A helical minibinder against a DUF433 protein

A tryptophan near the end of the chain, its broad indole ring available for both packing and hydrogen bonding, marked the site on the target, a DUF433 domain-containing protein from an Actinomycetes bacterium. Nothing here was measured: the structures were predicted, and every effect rests on a computed assessment of the interface.

Target sequence: MSRTDLQHRSFRLSKALLERLRRHATTRQSSQTLLVERYIAEGIAMDTYPLILFRDSPVGRRATLEGTRLDVAQVVETIHNEGGSIEGAAAYLSLTPVQVRACVRYFADHRDEVVDYTKRVGAENGRLRAAWEREQAVLV

Starting binder, 85 residues: DKKERAFKYVQFMIKLLERALKKGKITEEIKKKVLNLIENLVGNYLVNDSDDDIDEIFEAELDKLAKKYGLEKEYEELKKEKKKQ

The predicted pose of the binder on its target:
Amino acid sequence: MSRTDLQHRSFRLSKALLERLRRHATTRQSSQTLLVERYIAEGIAMDTYPLILFRDSPVGRRATLEGTRLDVAQVVETIHNEGGSIEGAAAYLSLTPVQVRACVRYFADHRDEVVDYTKRVGAENGRLRAAWEREQAVLV
Amino acid sequence: DKKERAFKYVQFMIKLLERALKKGKITEEIKKKVLNLIENLVGNYLVNDSDDDIDEIFEAELDKLAKKYGLEKEYEELKKEKKKQ
């Protein structure tokens, strides 16, 4: 894996689409460049990896399994807890093996993204737990 | 609130696992793995500010764990003790 260098490319897009992009970037307090890069990457990913969609969370953007409340990260963690078993994870999560394999395929090509998301969730949960424990200690 | 209820479920799950360990139904290694799974479940629930029913999610998880490790008796005993206060 090499670091991706930024490069310039030019495309002719409709005025209406470009105006919608500009307004959307303003509304989200983001840049048009960041949104375009994300939309292109996610569009290609959804075309490449059936059953994979993307959703926002307070700690970042995440890959999710279509039709479920589960993230790719959660499915991967369950596979690990089941000793690497696709069938074990599927049984535990009430998913089909096809659904579990879809998450495996995405993870295999996007490991750093999924691992980084898992770390961000863990860090935030740790912060919330520490705060709650301090509150409980006052009550003892 | 969601935080308090979620962490109270974690406390309940920890008590269940401690009893299972004491009775030799799980190992320390299994306890650590299950605790990691529970922490990830809680983290995803709270961080994503889920609209899902917390009782439904965590009770389903407790049922799965109890069945997987043969802890149905311990689970029922602990529920009765919590109700009694």

At the outset, binder helix 1 lay against that tryptophan, W132. Helix 2 ran past target E77, V121 and N125, the following loop reached target R69, and helix 3 met target Y92. Each round mutated the parent, the best binder so far, and was compared with it. Mutations were carried forward only when they outperformed the parent.

The first round, E4->D in helix 1, outperformed the starting design in silico. The glutamate had only grazed target W132, whereas the shorter aspartate packed against the ring and hydrogen-bonded to both W132 and Q136. The charge was unchanged, so the benefit probably came from better placement of the carboxylate.

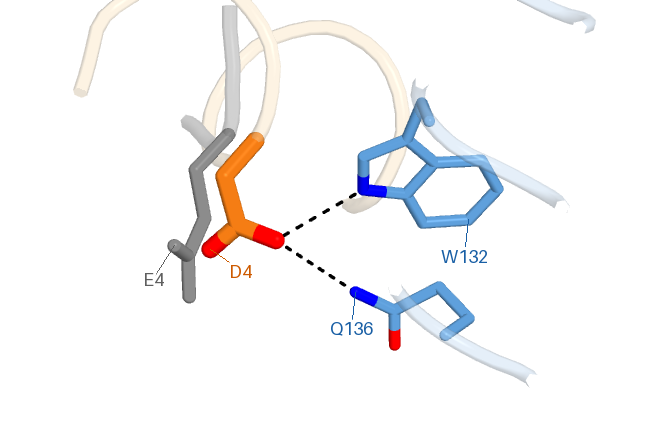
E4->D beside W132 and Q136, with the old side chain in gray, the new one in orange and target residues in blue. Each close-up shows one of several predicted models, with close polar atoms joined by dashes; the text counts only contacts that most of the models share.

In round 2, V42->S in helix 2 outperformed the parent and was kept. Valine had made little contact with target N125, and serine formed a hydrogen bond to it. An asparagine amide offers both a donor and an acceptor, which likely made a hydroxyl a better neighbour than a branched hydrocarbon.

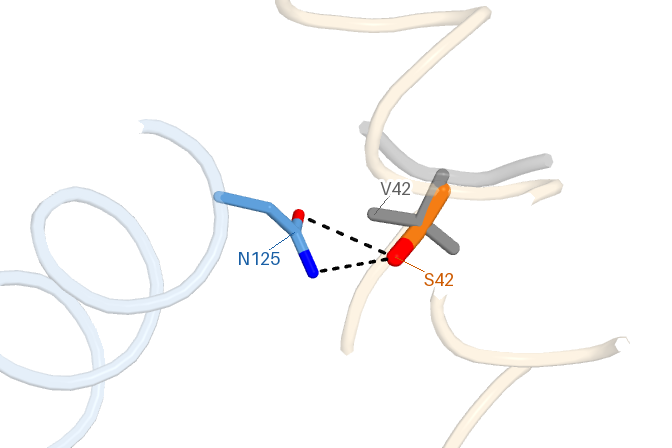
V42->S next to target N125.

Round 3 combined N44->A + E61->K + K64->E and underperformed by a wide margin. In helix 2, alanine still packed against target Q74, although binder N48 lost its hydrogen bond to target R62. In helix 3, K61 lay against target Y92 and bonded to its backbone, while E64 gave up the packing and backbone bond that lysine had supplied. A carboxylate cannot donate to a backbone carbonyl, a plausible cost, but the mutations were not tested separately.

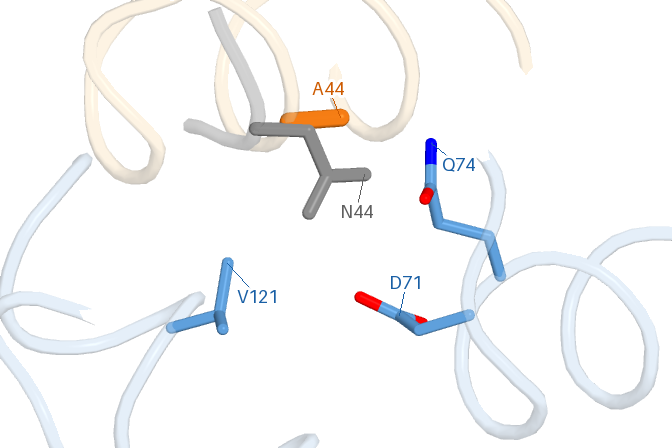
N44->A with target D71, Q74 and V121.

G43->A, in round 4, performed about as well as the parent. This helix 2 glycine had hydrogen-bonded to target N125 through the backbone. Alanine packed against N125 instead, and neighbouring binder S42 lost its bond to that residue. There seemed to be room for a methyl group but no net reward, and glycine stayed.

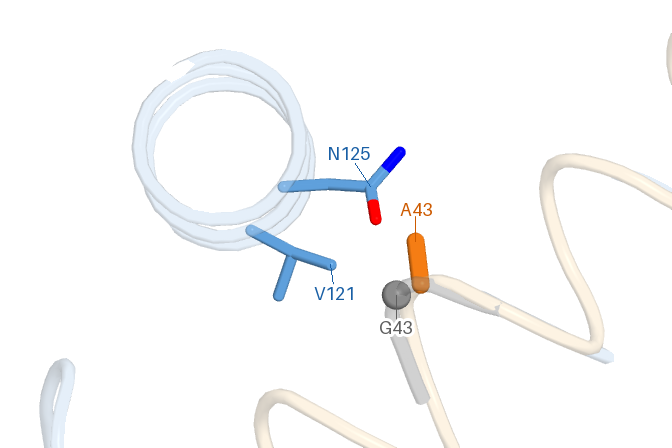
G43->A near target V121 and N125.

With K3->I + Q11->D in helix 1, round 5 outperformed the parent in silico, and both mutations were adopted. Isoleucine kept the contact with target W132 but gave up lysine's packing against L128 and salt bridge to E135. Aspartate, like the glutamine before it, touched W132, and it added a salt bridge to target R129. That new charge pair may have outweighed the losses.

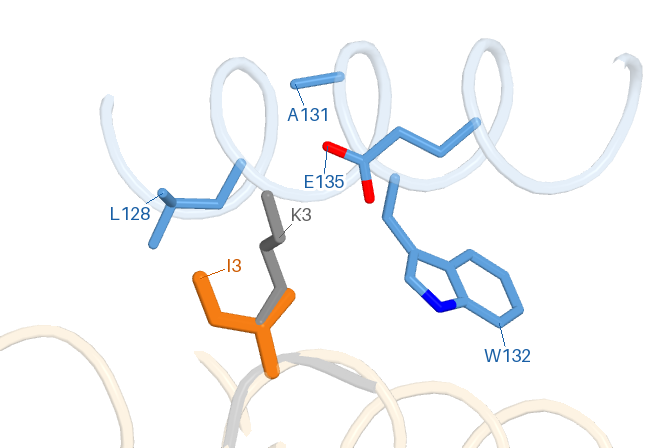
K3->I among target L128, A131, W132 and E135.

Round 6, K33->R + L37->M in helix 2, came out level with the parent. Arginine settled against target N81, which lysine had scarcely reached, and methionine kept leucine's contact with N81 while extending to target Y92. Extra contact from these flexible side chains evidently added little.

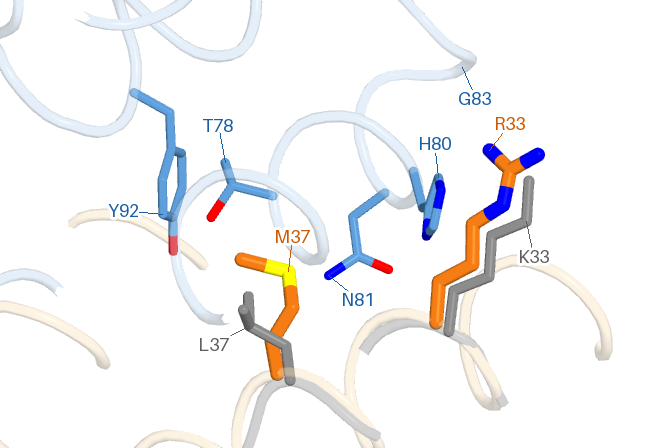
K33->R + L37->M with target T78, H80, N81 and Y92.

D4->S + N40->S made no appreciable difference in round 7. Serine at position 4 retained the hydrogen bond to target W132 but not the one to Q136. In helix 2, S40 bonded to target E77, which N40 had only brushed in this parent, while binder N36 lost its own bond to E77. The gains and losses may have cancelled.

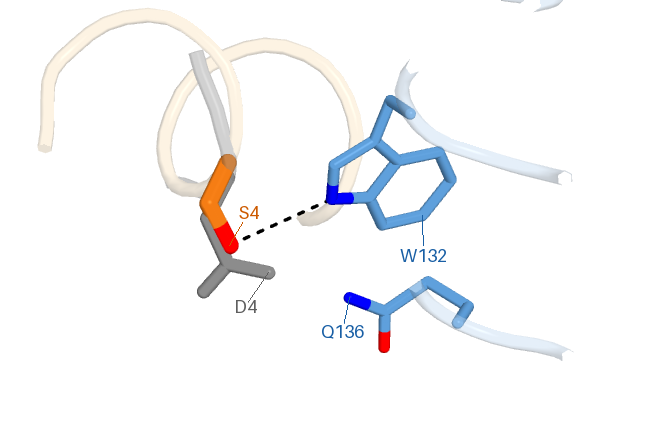
D4->S beside target W132 and Q136.

Round 8 tried G43->D, which underperformed the parent severely. In place of glycine's backbone bond, aspartate made its own hydrogen bond to target N125 and packed against V121 and N125; binder N36 lost its bond to target E77. Since alanine had been tolerated, the likely problem was forcing a larger, charged group against a valine, where it would shed water without finding a countercharge.

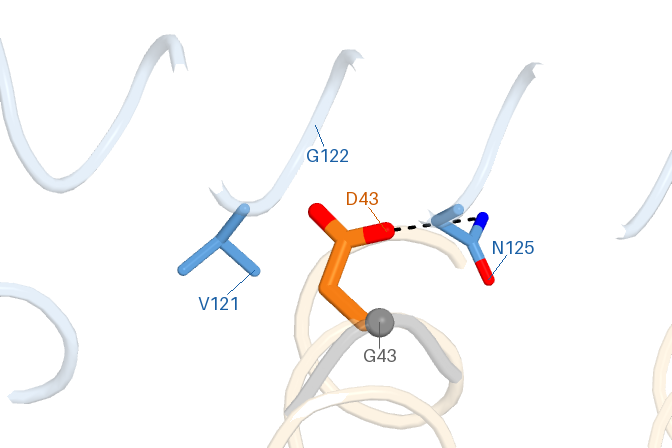
G43->D with target V121, G122 and N125.

In round 9, E18->K + N36->K + D49->N roughly matched the parent. Position 18 in helix 1 and position 49 in the loop had no lasting contact with the target before or after. In helix 2, K36 traded asparagine's hydrogen bond to target E77 for simple packing, and the opposite charges produced no salt bridge.

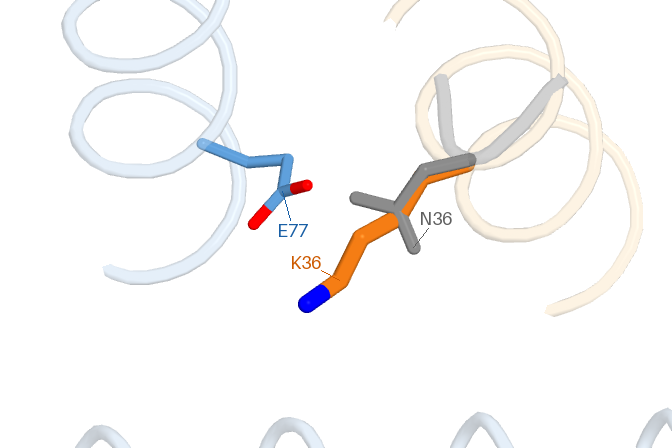
N36->K next to target E77.

The helix 2 pair L37->Q + L46->F outperformed the parent in round 10 and was carried forward. The partners did not change: position 37 still lay against target N81, and position 46 against target L128. Glutamine may have suited the polar N81 better, and phenylalanine may have covered L128 more fully, but the contacts alone did not explain the gain.

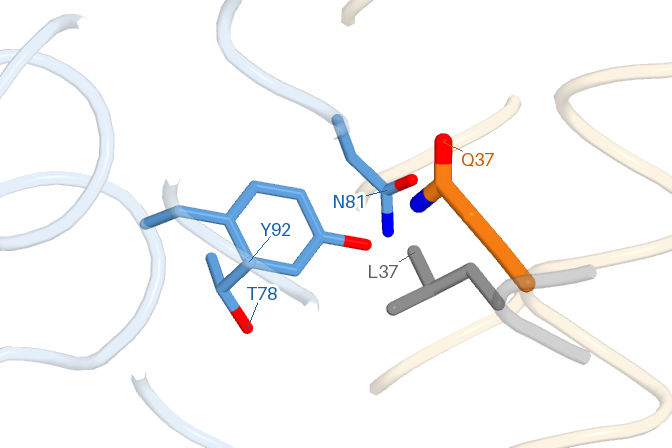
L37->Q with target T78, N81 and Y92.

Round 11, F7->Y + E61->I, underperformed in silico. In helix 1, tyrosine preserved phenylalanine's packing against target L128, R129 and W132 and added hydrogen bonding to the target backbone. In helix 3, isoleucine lost glutamate's hydrogen bond and packing with target Y92. The binder also shifted, drawing its I3 away from W132. Either mutation could have been responsible.

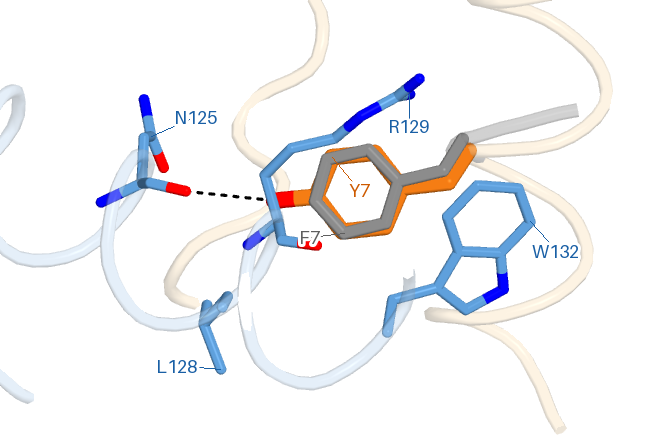
F7->Y among target N125, L128, R129 and W132.

In round 12, D52->E + E61->I also underperformed the parent. The longer loop residue kept the packing and salt bridge with target R69, whereas I61 again failed to engage target Y92. Similar changes appeared elsewhere, including the separation of binder I3 from target W132. This pointed to the shared loss of E61 as the likelier cause, though it was never tested alone.

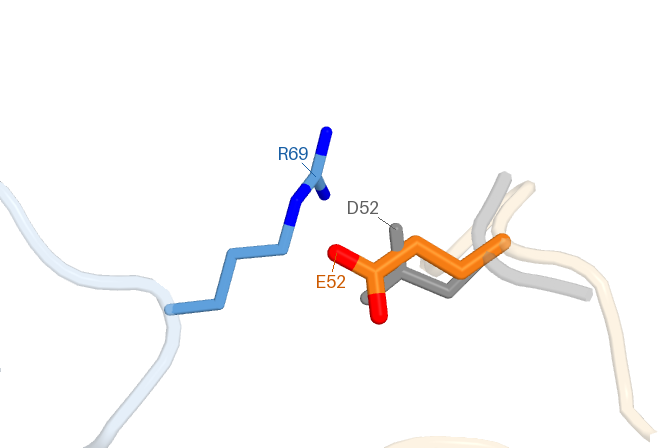
D52->E beside target R69.

The reversion I3->K, in round 13, was on a par with the parent. Lysine stayed against target W132 and recovered its contact with L128 and salt bridge to E135, to no clear advantage, so I3 remained. By inference, the gain in round 5 had owed more to Q11->D.

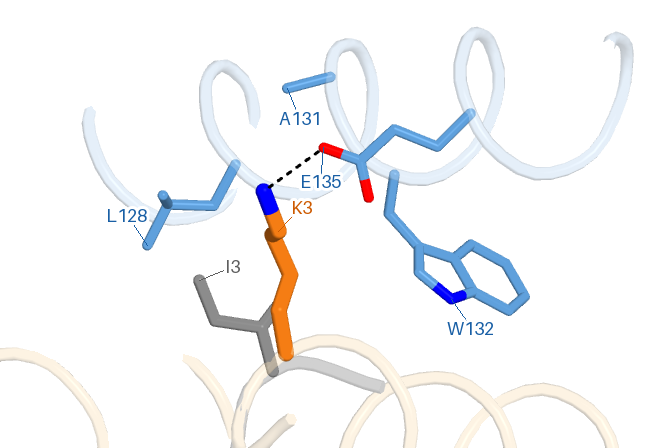
I3->K with target L128, A131, W132 and E135.

Round 14 introduced V47->S + D52->N + K64->E and greatly underperformed. The binder could no longer be placed reliably, so its new contacts were unknown. In the parent, V47 in helix 2 had packed against target V59 and V121, D52 had paired with target R69, and K64 had held target Y92. Removing a hydrophobic contact, neutralizing one charge and reversing another probably undermined several parts of the interface at once.

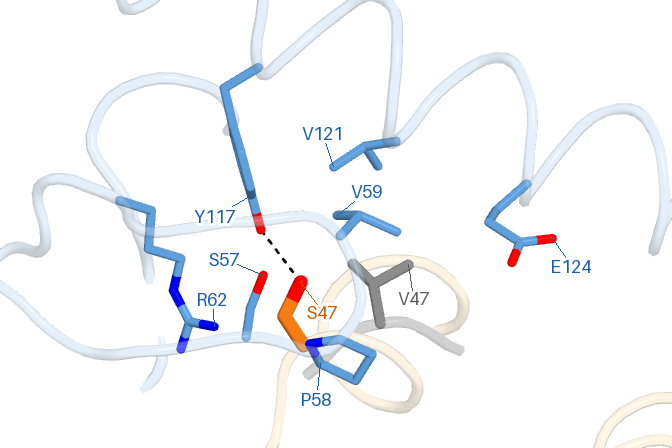
V47->S with nearby target residues, including V59, Y117, V121 and E124.

D52->S left performance essentially unchanged in round 15. A hydrogen bond from serine to target R69 replaced aspartate's salt bridge and packing. The loop apparently did not need a negative charge here, although D52 was retained.

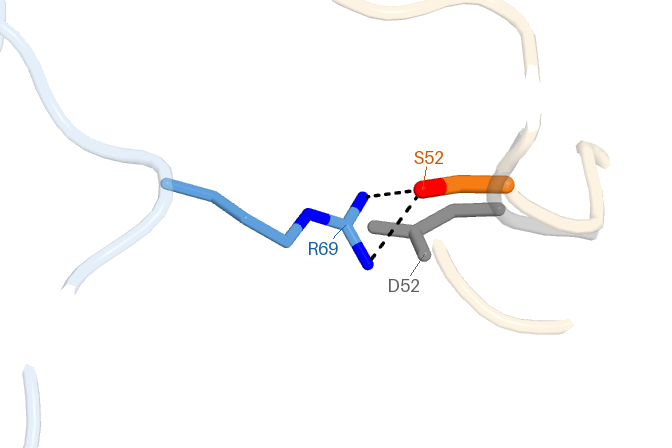
D52->S next to target R69.

In round 16, N40->S + N44->Y + I54->P outperformed the parent in silico and became the new one. S40 exchanged packing against target E77 for a hydrogen bond. Where N44 had rested on target Q74, tyrosine spread across D71, A73, Q74, Y117 and V121, a mixed surface suited to an aromatic ring with a polar tip. Position 54 in helix 3 had no steady target contact in either form. Tyrosine was the most plausible contributor, but it was not tested by itself.

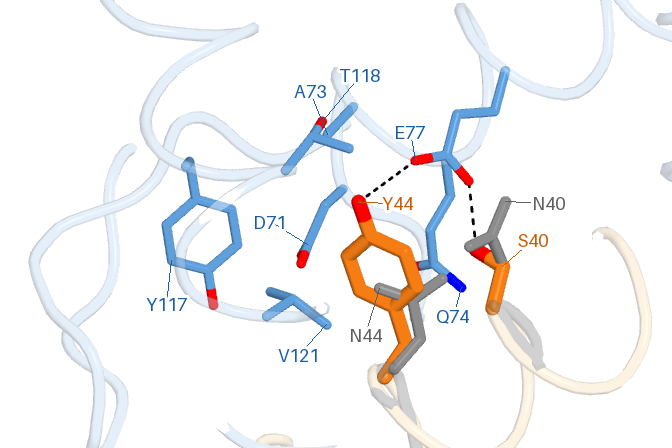
N40->S + N44->Y with target D71, A73, Q74, E77, Y117 and V121.

Round 17, N48->Q in the loop, neither outperformed nor underperformed the parent. Asparagine had been only in glancing contact, while the longer glutamine hydrogen-bonded to target D71, Q74 and the backbone of R69. These bonds may merely have repaid the cost of displacing water and ordering a longer side chain.

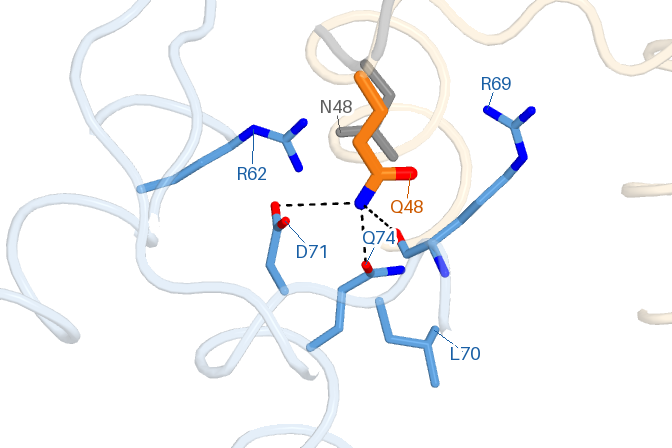
N48->Q among target R62, R69, D71 and Q74.

The best design overall came from round 16. It far outperformed the start in silico, had a confidently predicted interface, and carried K3->I + E4->D + Q11->D + L37->Q + N40->S + V42->S + N44->Y + L46->F + I54->P.

Final binder: DKIDRAFKYVDFMIKLLERALKKGKITEEIKKKVLNQIESLSGYYFVNDSDDDPDEIFEAELDKLAKKYGLEKEYEELKKEKKKQ

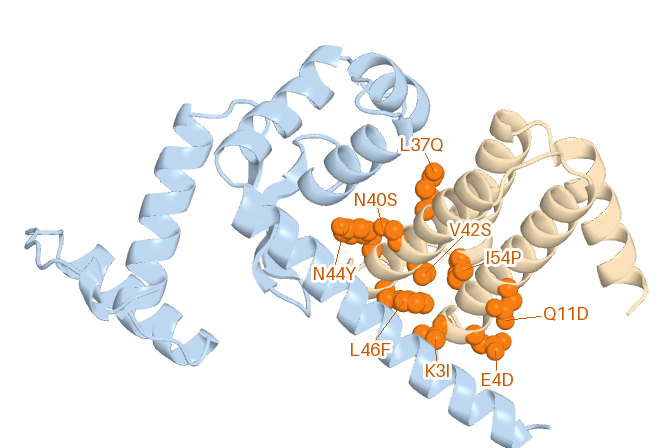
The final complex, with the target in pale blue, the binder in pale orange and side chains that differ from the start as orange spheres.

In helix 1, the predictions favored an aromatic F7 against target L128, R129 and W132, flanked by short acids: D4 for hydrogen bonds to W132 and Q136, and D11 for a salt bridge to R129. In helix 2, they favored a small hydroxyl at position 42 and glycine or alanine at 43, facing target N125. The best design surrounded these with larger packing groups, Y44 over the target patch from D71 to V121, F46 on target L128 and V47 on target V59 and V121, while polar Q37 and S40 met target N81 and E77. In helix 3, the preferred partners for target Y92 were the hydrogen-bonding E61 and K64.

Binder positions 3, 48 and 52 tolerated substitution. The predictions argued directly against aspartate at 43 and, less certainly because other mutations came along, against replacing E61, reversing the charge of K64 or making V47 polar.